Student: The target is the mitomycin resistance protein.

Target sequence: MHPSKVDRHHLLRLTDLPNVGPACEKDLRLIGIRVPAHLHGRDPYDMYAQLCLRTGVVHDHCVIDVFLSIVRFMQGETPRPWWEFSKERKAALAKDAPLTLR

Starting nanobody sequence: QLQLVETGGGLVKPGGSLRLSCVVSGFTVNDHVMAWVRQAPGKELEWVSSILAFLNKAYYEDSVKGRFTISTDNAKNTLYLQMSSLKPEDTAVYYCARGGFYPGDGEMVVDHWGQGTQVTVSS

Computed backbone of the complex, before any changes:
């Protein structure tokens, strides 16, 4: 749903979340998230890692931005467009080098 | 044309160590989900380890945790498996694979395989 249309008091389905369409809903279900309440206590970077492991492919990095947006929204933050999280994500990934190489 | 070429297998005594290498061409190893999968004689394929080098995250089958380490070298475009405290039950052909395996549901999603390298652990 577009962030401007999100109603915090009407969160029944995954597609009621900001930035979540049918493709993102499918991804969330693959990693065991079936309702918005399942996002409580989840780590967006772990969610992305689990999606990549489950599907066997490295997904577009903007998927991390969507996961950031919905986890933060469930923590009480105002619903925001996913692209507002891209700078934070890029900084976080720049700090996480592989154990043996970059 | 994608290629995955495993080397470093051999005969070792129990408690020994071995380092497997998988030289990759046709794609960048750090941009994909990479795995090691093994097959003991007469047995099914068994997932050993996966790495998401992009996220600096590695995952291991329970029986190898603490003994095996998966890693990549981006400059050499190479995937590694460092094996220590080897046991006779580790005897298998080890395959480098592009793809994933999630232990929770047991599904393996592999689109490319190497030819395999034999590891034999014998007293």
């Amino acid at each position: 749903m577009h962030p401007s249309k999100v109603d915090r008091h009407h969160l029944l389905r995954l597609t009621d979340l900001p930035n979540v369409g049918p493709a993102c809903e499918k991804d969330l279900r693959l990693i065991g998230i079936r309702v918005p309440a399942h996002l409580h206590g989840r780590d967006p970077y772990d969610m992305y890692a689990q999606l990549c492991l489950r599907t066997g492919v490295v997904h577009d990095h903007c998927v991390i931005d969507v996961f950031l947006s919905i986890v933060r929204f469930m923590q009480g933050e105002t619903p925001r467009p996913w692209w507002e999280f891209s700078k934070e994500r890029k900084a976080a990934l720049a700090k996480d080098a592989p154990l043996t190489l970059r | 044309q994608l290629q995955l070429v495993e080397t470093g297998g051999g005969l070792v005594k129990p408690g020994g160590s071995l380092r497997l290498s998988c030289v990759v061409s046709g794609f960048t190893v750090n941009d994909h989900v990479m795995a090691w999968v093994r097959q003991a004689p007469g047995k099914e394929l068994e997932w050993v380890s996966s790495i998401l080098a992009f996220l600096n995250k590695a995952y291991y089958e329970d029986s190898v945790k603490g003994r095996f380490t998966i890693s990549t070298d981006n400059a050499k475009n190479t995937l590694y498996l460092q094996m220590s405290s080897l046991k006779p039950e580790d005897t298998a052909v080890y395959y480098c694979a592009r793809g994933g395996f999630y232990p929770g549901d047991g599904e393996m999603v592999v689109d490319h395989w190497g030819q395999g390298t034999q590891v034999t652990v014998s007293s």

Tutor: All structures and outcomes here are computed predictions, plausible but untested by experiment.

Student: Numbering each chain sequentially, the first candidate edits the binder with N30→T/K57→E/D105→Q. N30 grazes target L101, K57 rests on target A49, and D105 forms a salt bridge with target R54. What happens?

Tutor: It is a far poorer predicted binder than the start, which remains the reference. No reliable pose emerges. Neutralizing D105 and reversing the charge at 57 probably spoil the electrostatic match.

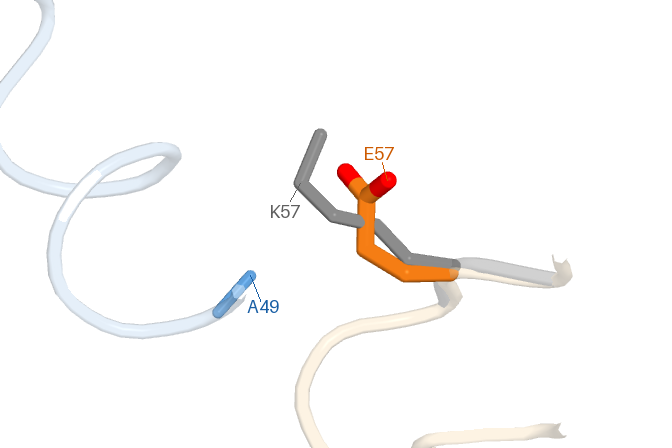
K57→E is overlaid on the earlier pose near target A49, with the old side chain gray, the new one orange and the target blue. Only one of the repeated predictions is pictured each time, with dashes for its possible hydrogen bonds; some don't hold up in repeat predictions, and the text doesn't count them.

Student: What about L52→I/Y59→N/Y102→N? L52 touches target C52 and L53, Y59 also meets that leucine, and Y102 hydrogen-bonds to target Q50 and leans on target R54.

Tutor: This underperforms badly in silico, with no dependable placement. Small, polar asparagines probably cannot replace the rings covering the target helix.

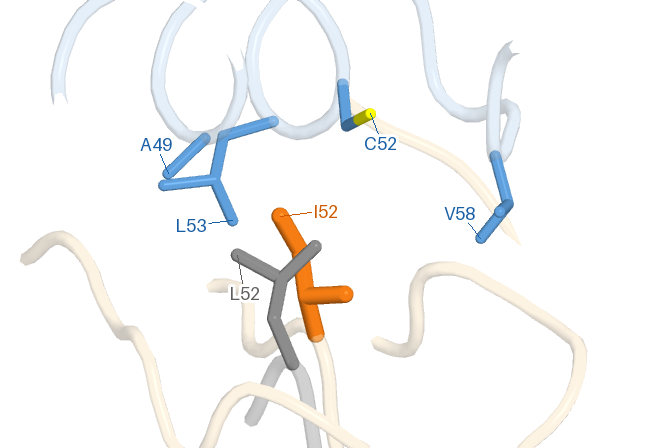
L52→I is shown with target A49, C52, L53 and V58.

Student: And A53→K/F54→N/V109→N? A53 brushes target P98, F54 contacts target Y48, V58, H61 and L93, and V109 meets target G56.

Tutor: It performs about equally in silico, so the reference stays. In a shifted pose, K53 has no steady partner, N54 hydrogen-bonds to target Y48 and H61, and N109 to target T55's backbone. Binder E107 pairs with target R54. These polar contacts may offset the lost ring.

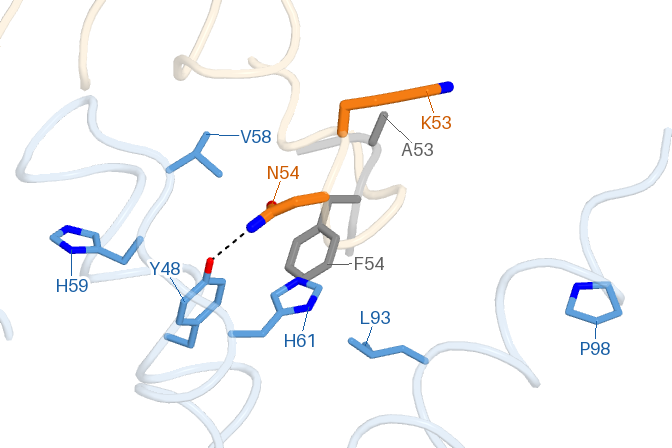
F54→N/A53→K is shown with target Y48, V58, H61, L93 and P98.

Student: Next is V33→I/K57→R/V109→N. V33 sits against target C52, G56 and V57, K57 against target A49, and V109 against target G56.

Tutor: This is a better predicted binder and becomes the reference. I33 additionally reaches target V58, R57 forms a salt bridge with target D43, and N109 hydrogen-bonds to target R54's backbone. Binder Y59 gains a hydrogen bond to target D46, and E107 a salt bridge to target R54. Fuller packing and charge pairing may both contribute.

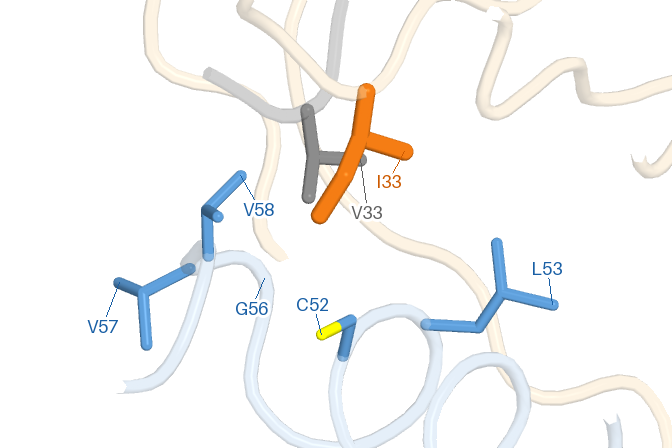
V33→I is shown with target C52, G56, V57 and V58.

Student: How does N30→S/I33→W/A53→Y fare? Only I33 has steady contacts, with target C52 and G56 through V58.

Tutor: It falls far short of the reference in silico and finds no clear pose. Tryptophan may be too bulky where isoleucine fits.

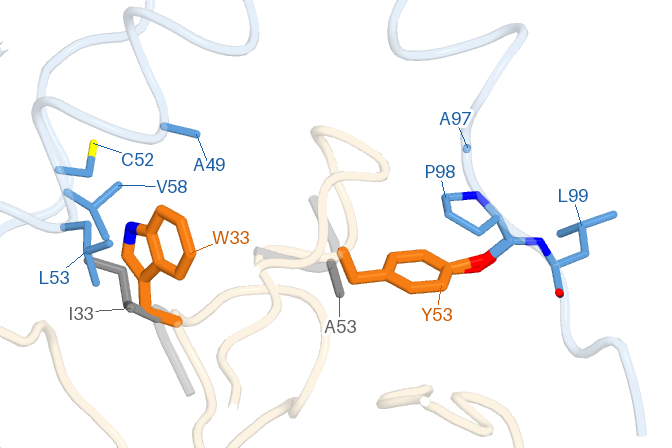
I33→W/A53→Y is shown with target C52, L53, V58 and P98.

Student: Consider D31→Y/S50→M/F101→L. D31 skims target V58 and S50 skims target L53, whose backbone hydrogen-bonds to that of F101.

Tutor: The result is a much poorer predicted binder. Y31 stays peripheral and M50 packs against target L53, but the pose moves, and binder positions 101 and 109 lose their bonds to the target backbone. The added packing apparently cannot compensate.

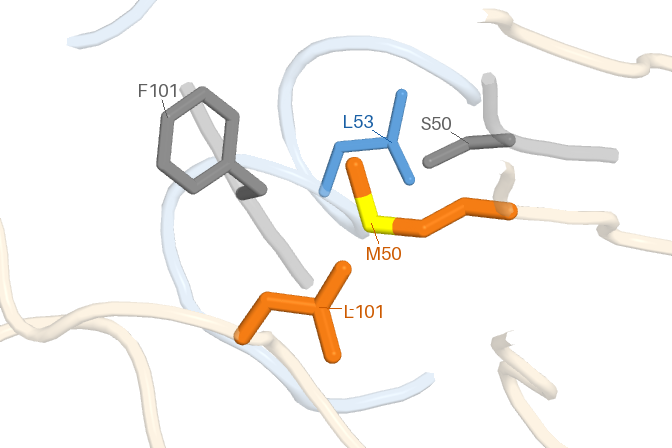
S50→M/F101→L is shown with target L53.

Student: What of L52→G/Y59→F/Y102→F? L52 and Y59 cover target A49 and L53, Y59 hydrogen-bonds to target D46, and Y102 lies on target Q50 and R54.

Tutor: In silico it underperforms heavily, without a trustworthy pose. Glycine removes a packing side chain and phenylalanine lacks the hydroxyl for target D46; either could matter.

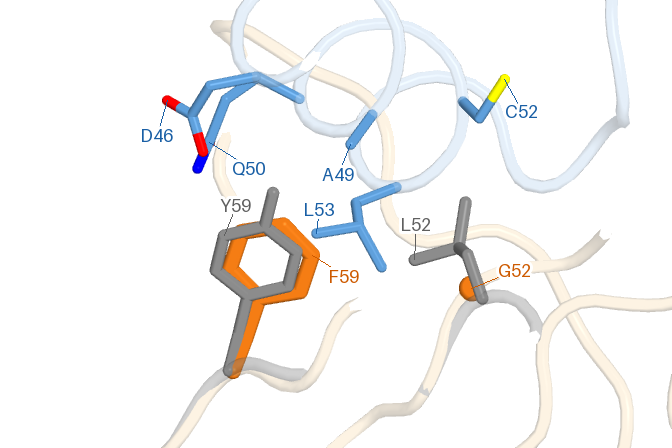
Y59→F/L52→G is overlaid on the earlier pose near target D46, A49 and L53.

Student: Then N56→D/Y59→K/F101→Y? N56 touches target D96, Y59 bonds to target D46, and F101 shares a backbone hydrogen bond with target L53.

Tutor: That is a far poorer predicted binder, and its placement is uncertain. D56 may repel target D96, while lysine lacks tyrosine's flat packing face.

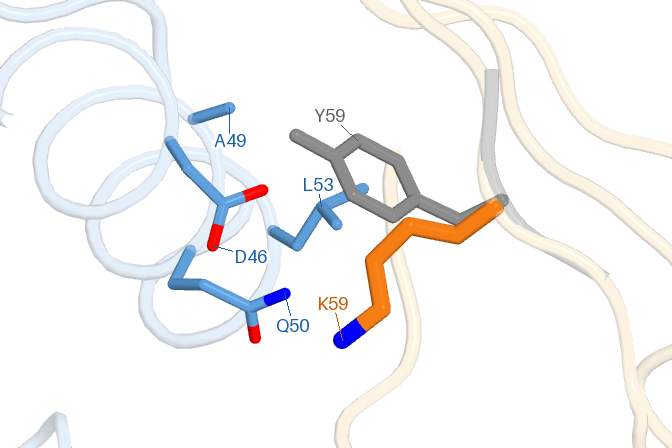
Y59→K is overlaid on the earlier pose near target D46, A49 and L53.

Student: How about F54→L/G100→D? F54 rests on target V58, and G100 lightly touches target L53 and G56.

Tutor: It underperforms by a wide margin in silico, with no settled pose. Aspartate may bring bulk and unpaired charge into a tight spot, though losing the ring could also hurt.

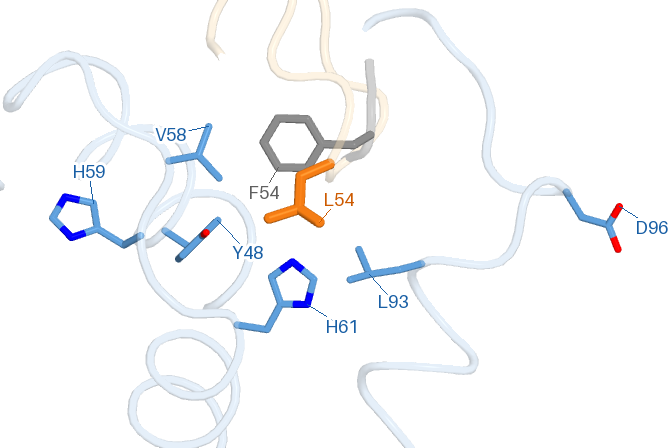
F54→L is shown with target Y48, V58, H61 and L93.

Student: And S50→T/L52→V/L55→F? S50 grazes target L53, L52 contacts target A49 and L53, and L55 contacts target Y48 and A49.

Tutor: This too is a much poorer predicted binder, lacking a reliable pose. Shortening one leucine and enlarging the other may upset the fit against the helix.

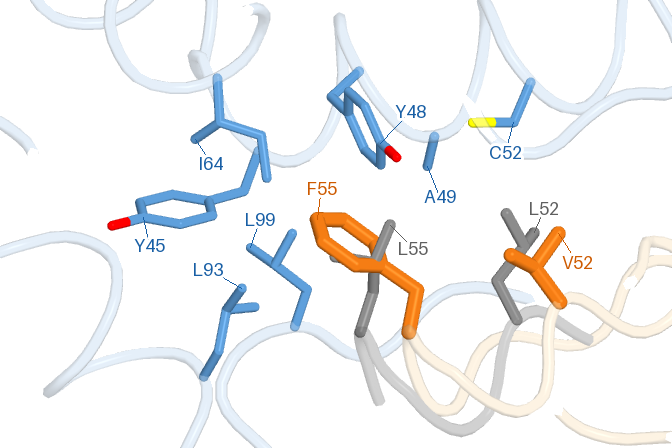
L55→F/L52→V is shown with target Y45, Y48, A49 and C52.

Student: Take A53→L/F54→Y/F101→S. A53 has no steady partner, F54 meets target V58, and F101 bonds to target L53 backbone to backbone.

Tutor: It underperforms in silico. Y54 gains hydrogen bonds to target H61 and R89, but the new leucine finds no partner, S101 loses the backbone bond, and binder E107 loses its salt bridge. A large residue at 101 may help hold the loop in place.

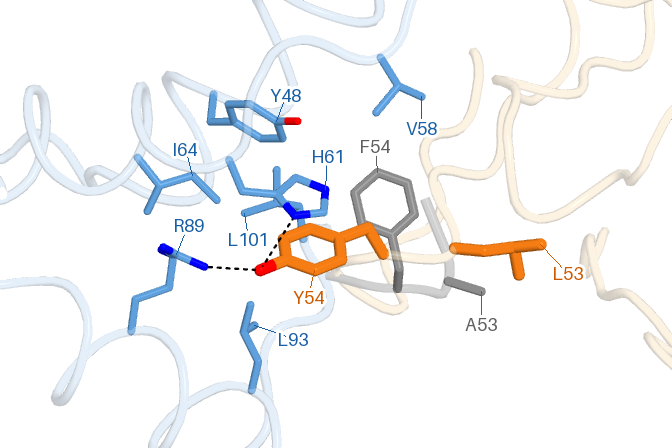
F54→Y/A53→L is shown with target H61, I64, R89 and L93.

Student: What does H32→N/N56→G/V110→I do? H32 brushes target V58, N56 touches target D96, and V110 makes no lasting contact.

Tutor: It outperforms the reference in silico and replaces it. N32 still brushes target V58, G56 skims target A97 through L99, and I110 has no steady partner. These contacts don't explain the gain.

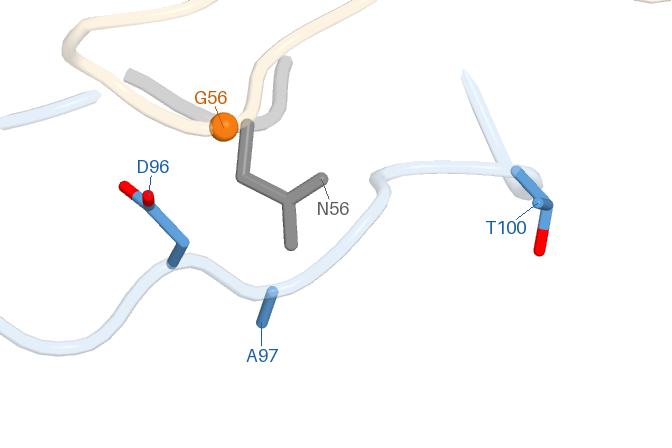
N56→G is shown with target D96, A97 and T100.

Student: Now N32→R/L52→Y? N32 grazes target V58, while L52 nestles against target A49, C52 and L53.

Tutor: A far poorer predicted binder results, with no convincing pose. Tyrosine may overfill the leucine's space, though the arginine could share the blame.

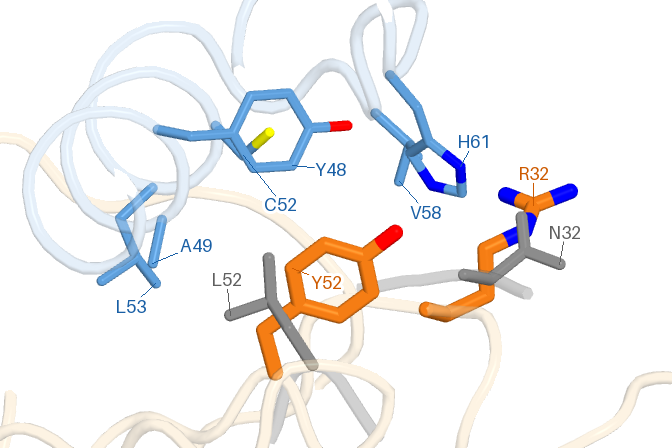
L52→Y/N32→R is shown with target A49, C52, L53 and V58.

Student: And N32→L/Y59→H/Y102→H? N32 skims target V58, Y59 engages target D46, A49 and L53, and Y102 leans on target R54.

Tutor: It underperforms severely in silico and cannot be placed reliably. Histidines probably lack the tyrosines' reach and packing area.

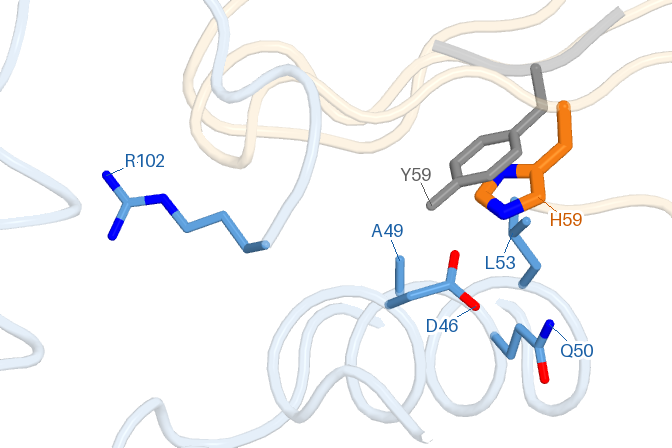
Y59→H is shown with target D46, A49, Q50 and L53.

Student: What about F101→W/G104→P? In this reference F101 only brushes target L53, and G104 has no steady contact.

Tutor: This is a better predicted binder, and both edits carry forward. W101 restores the backbone hydrogen bond with target L53, binder Y102 now packs against that leucine, and P104 grazes target R54. Since the bond uses main-chain atoms, the edits may work by shaping the CDR3 loop.

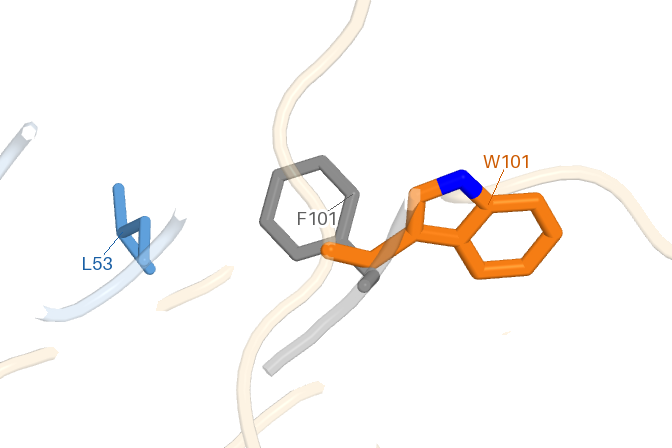
F101→W is shown with target L53.

Student: Next comes F54→M/G100→F/Y102→Q. F54 contacts target Y48 and V58, G100 skims target L53 and G56, and Y102 covers target Q50, L53 and R54.

Tutor: In silico it greatly underperforms, leaving no clear pose. Two packing rings disappear, and another arrives where there may be little room.

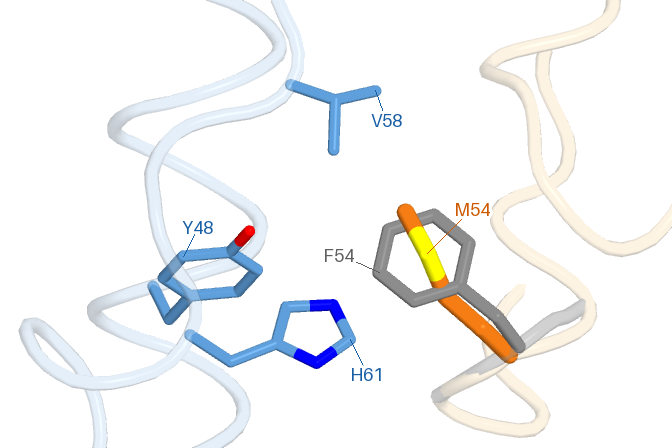
F54→M is shown with target Y48, V58 and H61.

Student: How does I33→L/A58→I/D105→Y compare? I33 touches target C52 and G56 through V58, A58 brushes target L99, and D105 pairs with target R54.

Tutor: It is a much poorer predicted binder. L33 touches only target L53 and G56, and I58 has no steady partner. Y105 hydrogen-bonds to target Q50 and R54, but the salt bridge and binder W101's backbone bond vanish. Those losses likely outweigh the gains.

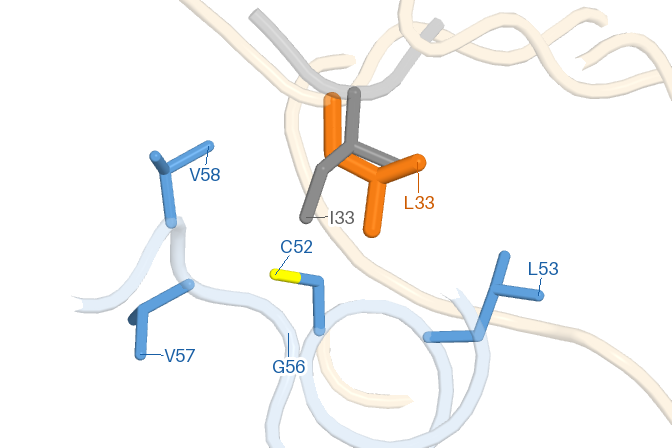
I33→L is shown with target C52, L53, G56, V57 and V58.

Student: And N32→Y/L55→F/A58→R? N32 grazes target V58, L55 sits against target Y45, Y48 and A49, and A58 skims target L99.

Tutor: It underperforms sharply in silico. Y32 stays peripheral and F55 adds target I64 and L93, but R58 approaches target R102, and binder R57 loses its salt bridge to target D43. Charge repulsion and displaced neighbors may be responsible.

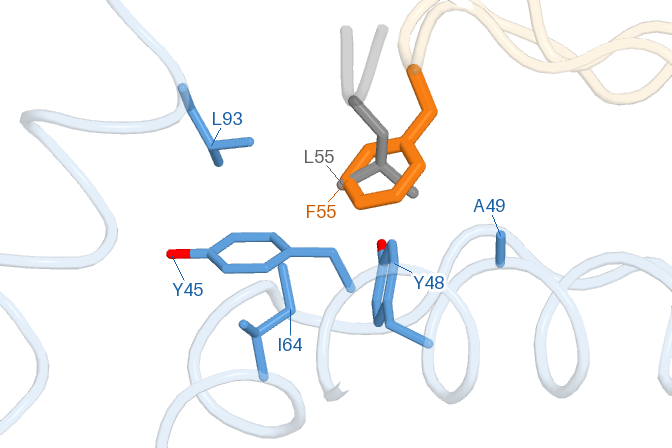
L55→F is shown with target Y45, Y48, A49, I64 and L93.

Student: What about I33→V/W101→F? I33 spans target C52 and G56 through V58, and W101 bonds to target L53's backbone.

Tutor: This double reversion is a poorer predicted binder. F101 keeps the bond, but V33 no longer reaches target V58, and binder Y102 trades target L53 for target I31. The larger pair seems to fit better, though their effects aren't separated.

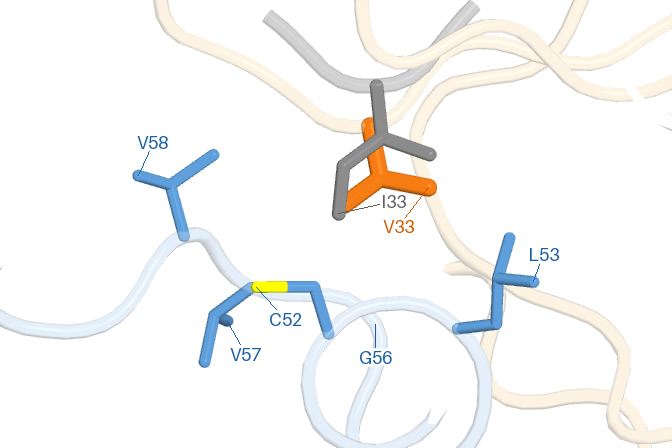
I33→V is shown with target C52, G56, V57 and V58.

Student: Which design is best overall?

Tutor: The reference carrying H32→N/V33→I/N56→G/K57→R/F101→W/G104→P/V109→N/V110→I. It is a far better predicted binder than the start, with moderate confidence in its modelled interface.

Its sequence: QLQLVETGGGLVKPGGSLRLSCVVSGFTVNDNIMAWVRQAPGKELEWVSSILAFLGRAYYEDSVKGRFTISTDNAKNTLYLQMSSLKPEDTAVYYCARGGWYPPDGEMNIDHWGQGTQVTVSS

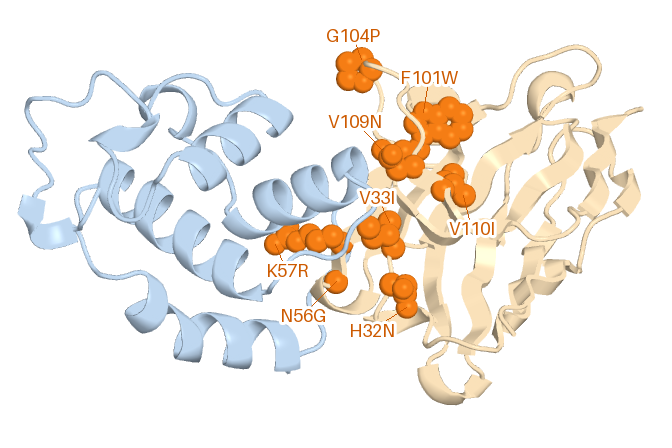
The final complex shows the target in pale blue and the binder in pale orange, with side chains changed from the start as orange spheres.

Student: So what does this target want from a binder?

Tutor: The predictions favor closely fitted hydrophobic side chains against the target's Y45 to L53 helix and G56 to V58 loop: binder I33, L52, F54 and L55, plus tyrosines at 59 and 102. Around these they favor matched polar groups, with binder R57 facing target D43 and D46, Y59 bonding to target D46, and D105 pairing with target R54. Binder W101 and N109 bond to the target backbone at L53 and R54, respectively.

Because the edits come in groups, single-position rules are inferences. Still, the predictions argue against replacing binder L52, Y59, Y102 or D105, enlarging G100 or L55, putting tryptophan or leucine at 33, or placing like charges together. Extra contacts tend not to improve predicted binding when they cost existing backbone bonds or salt bridges.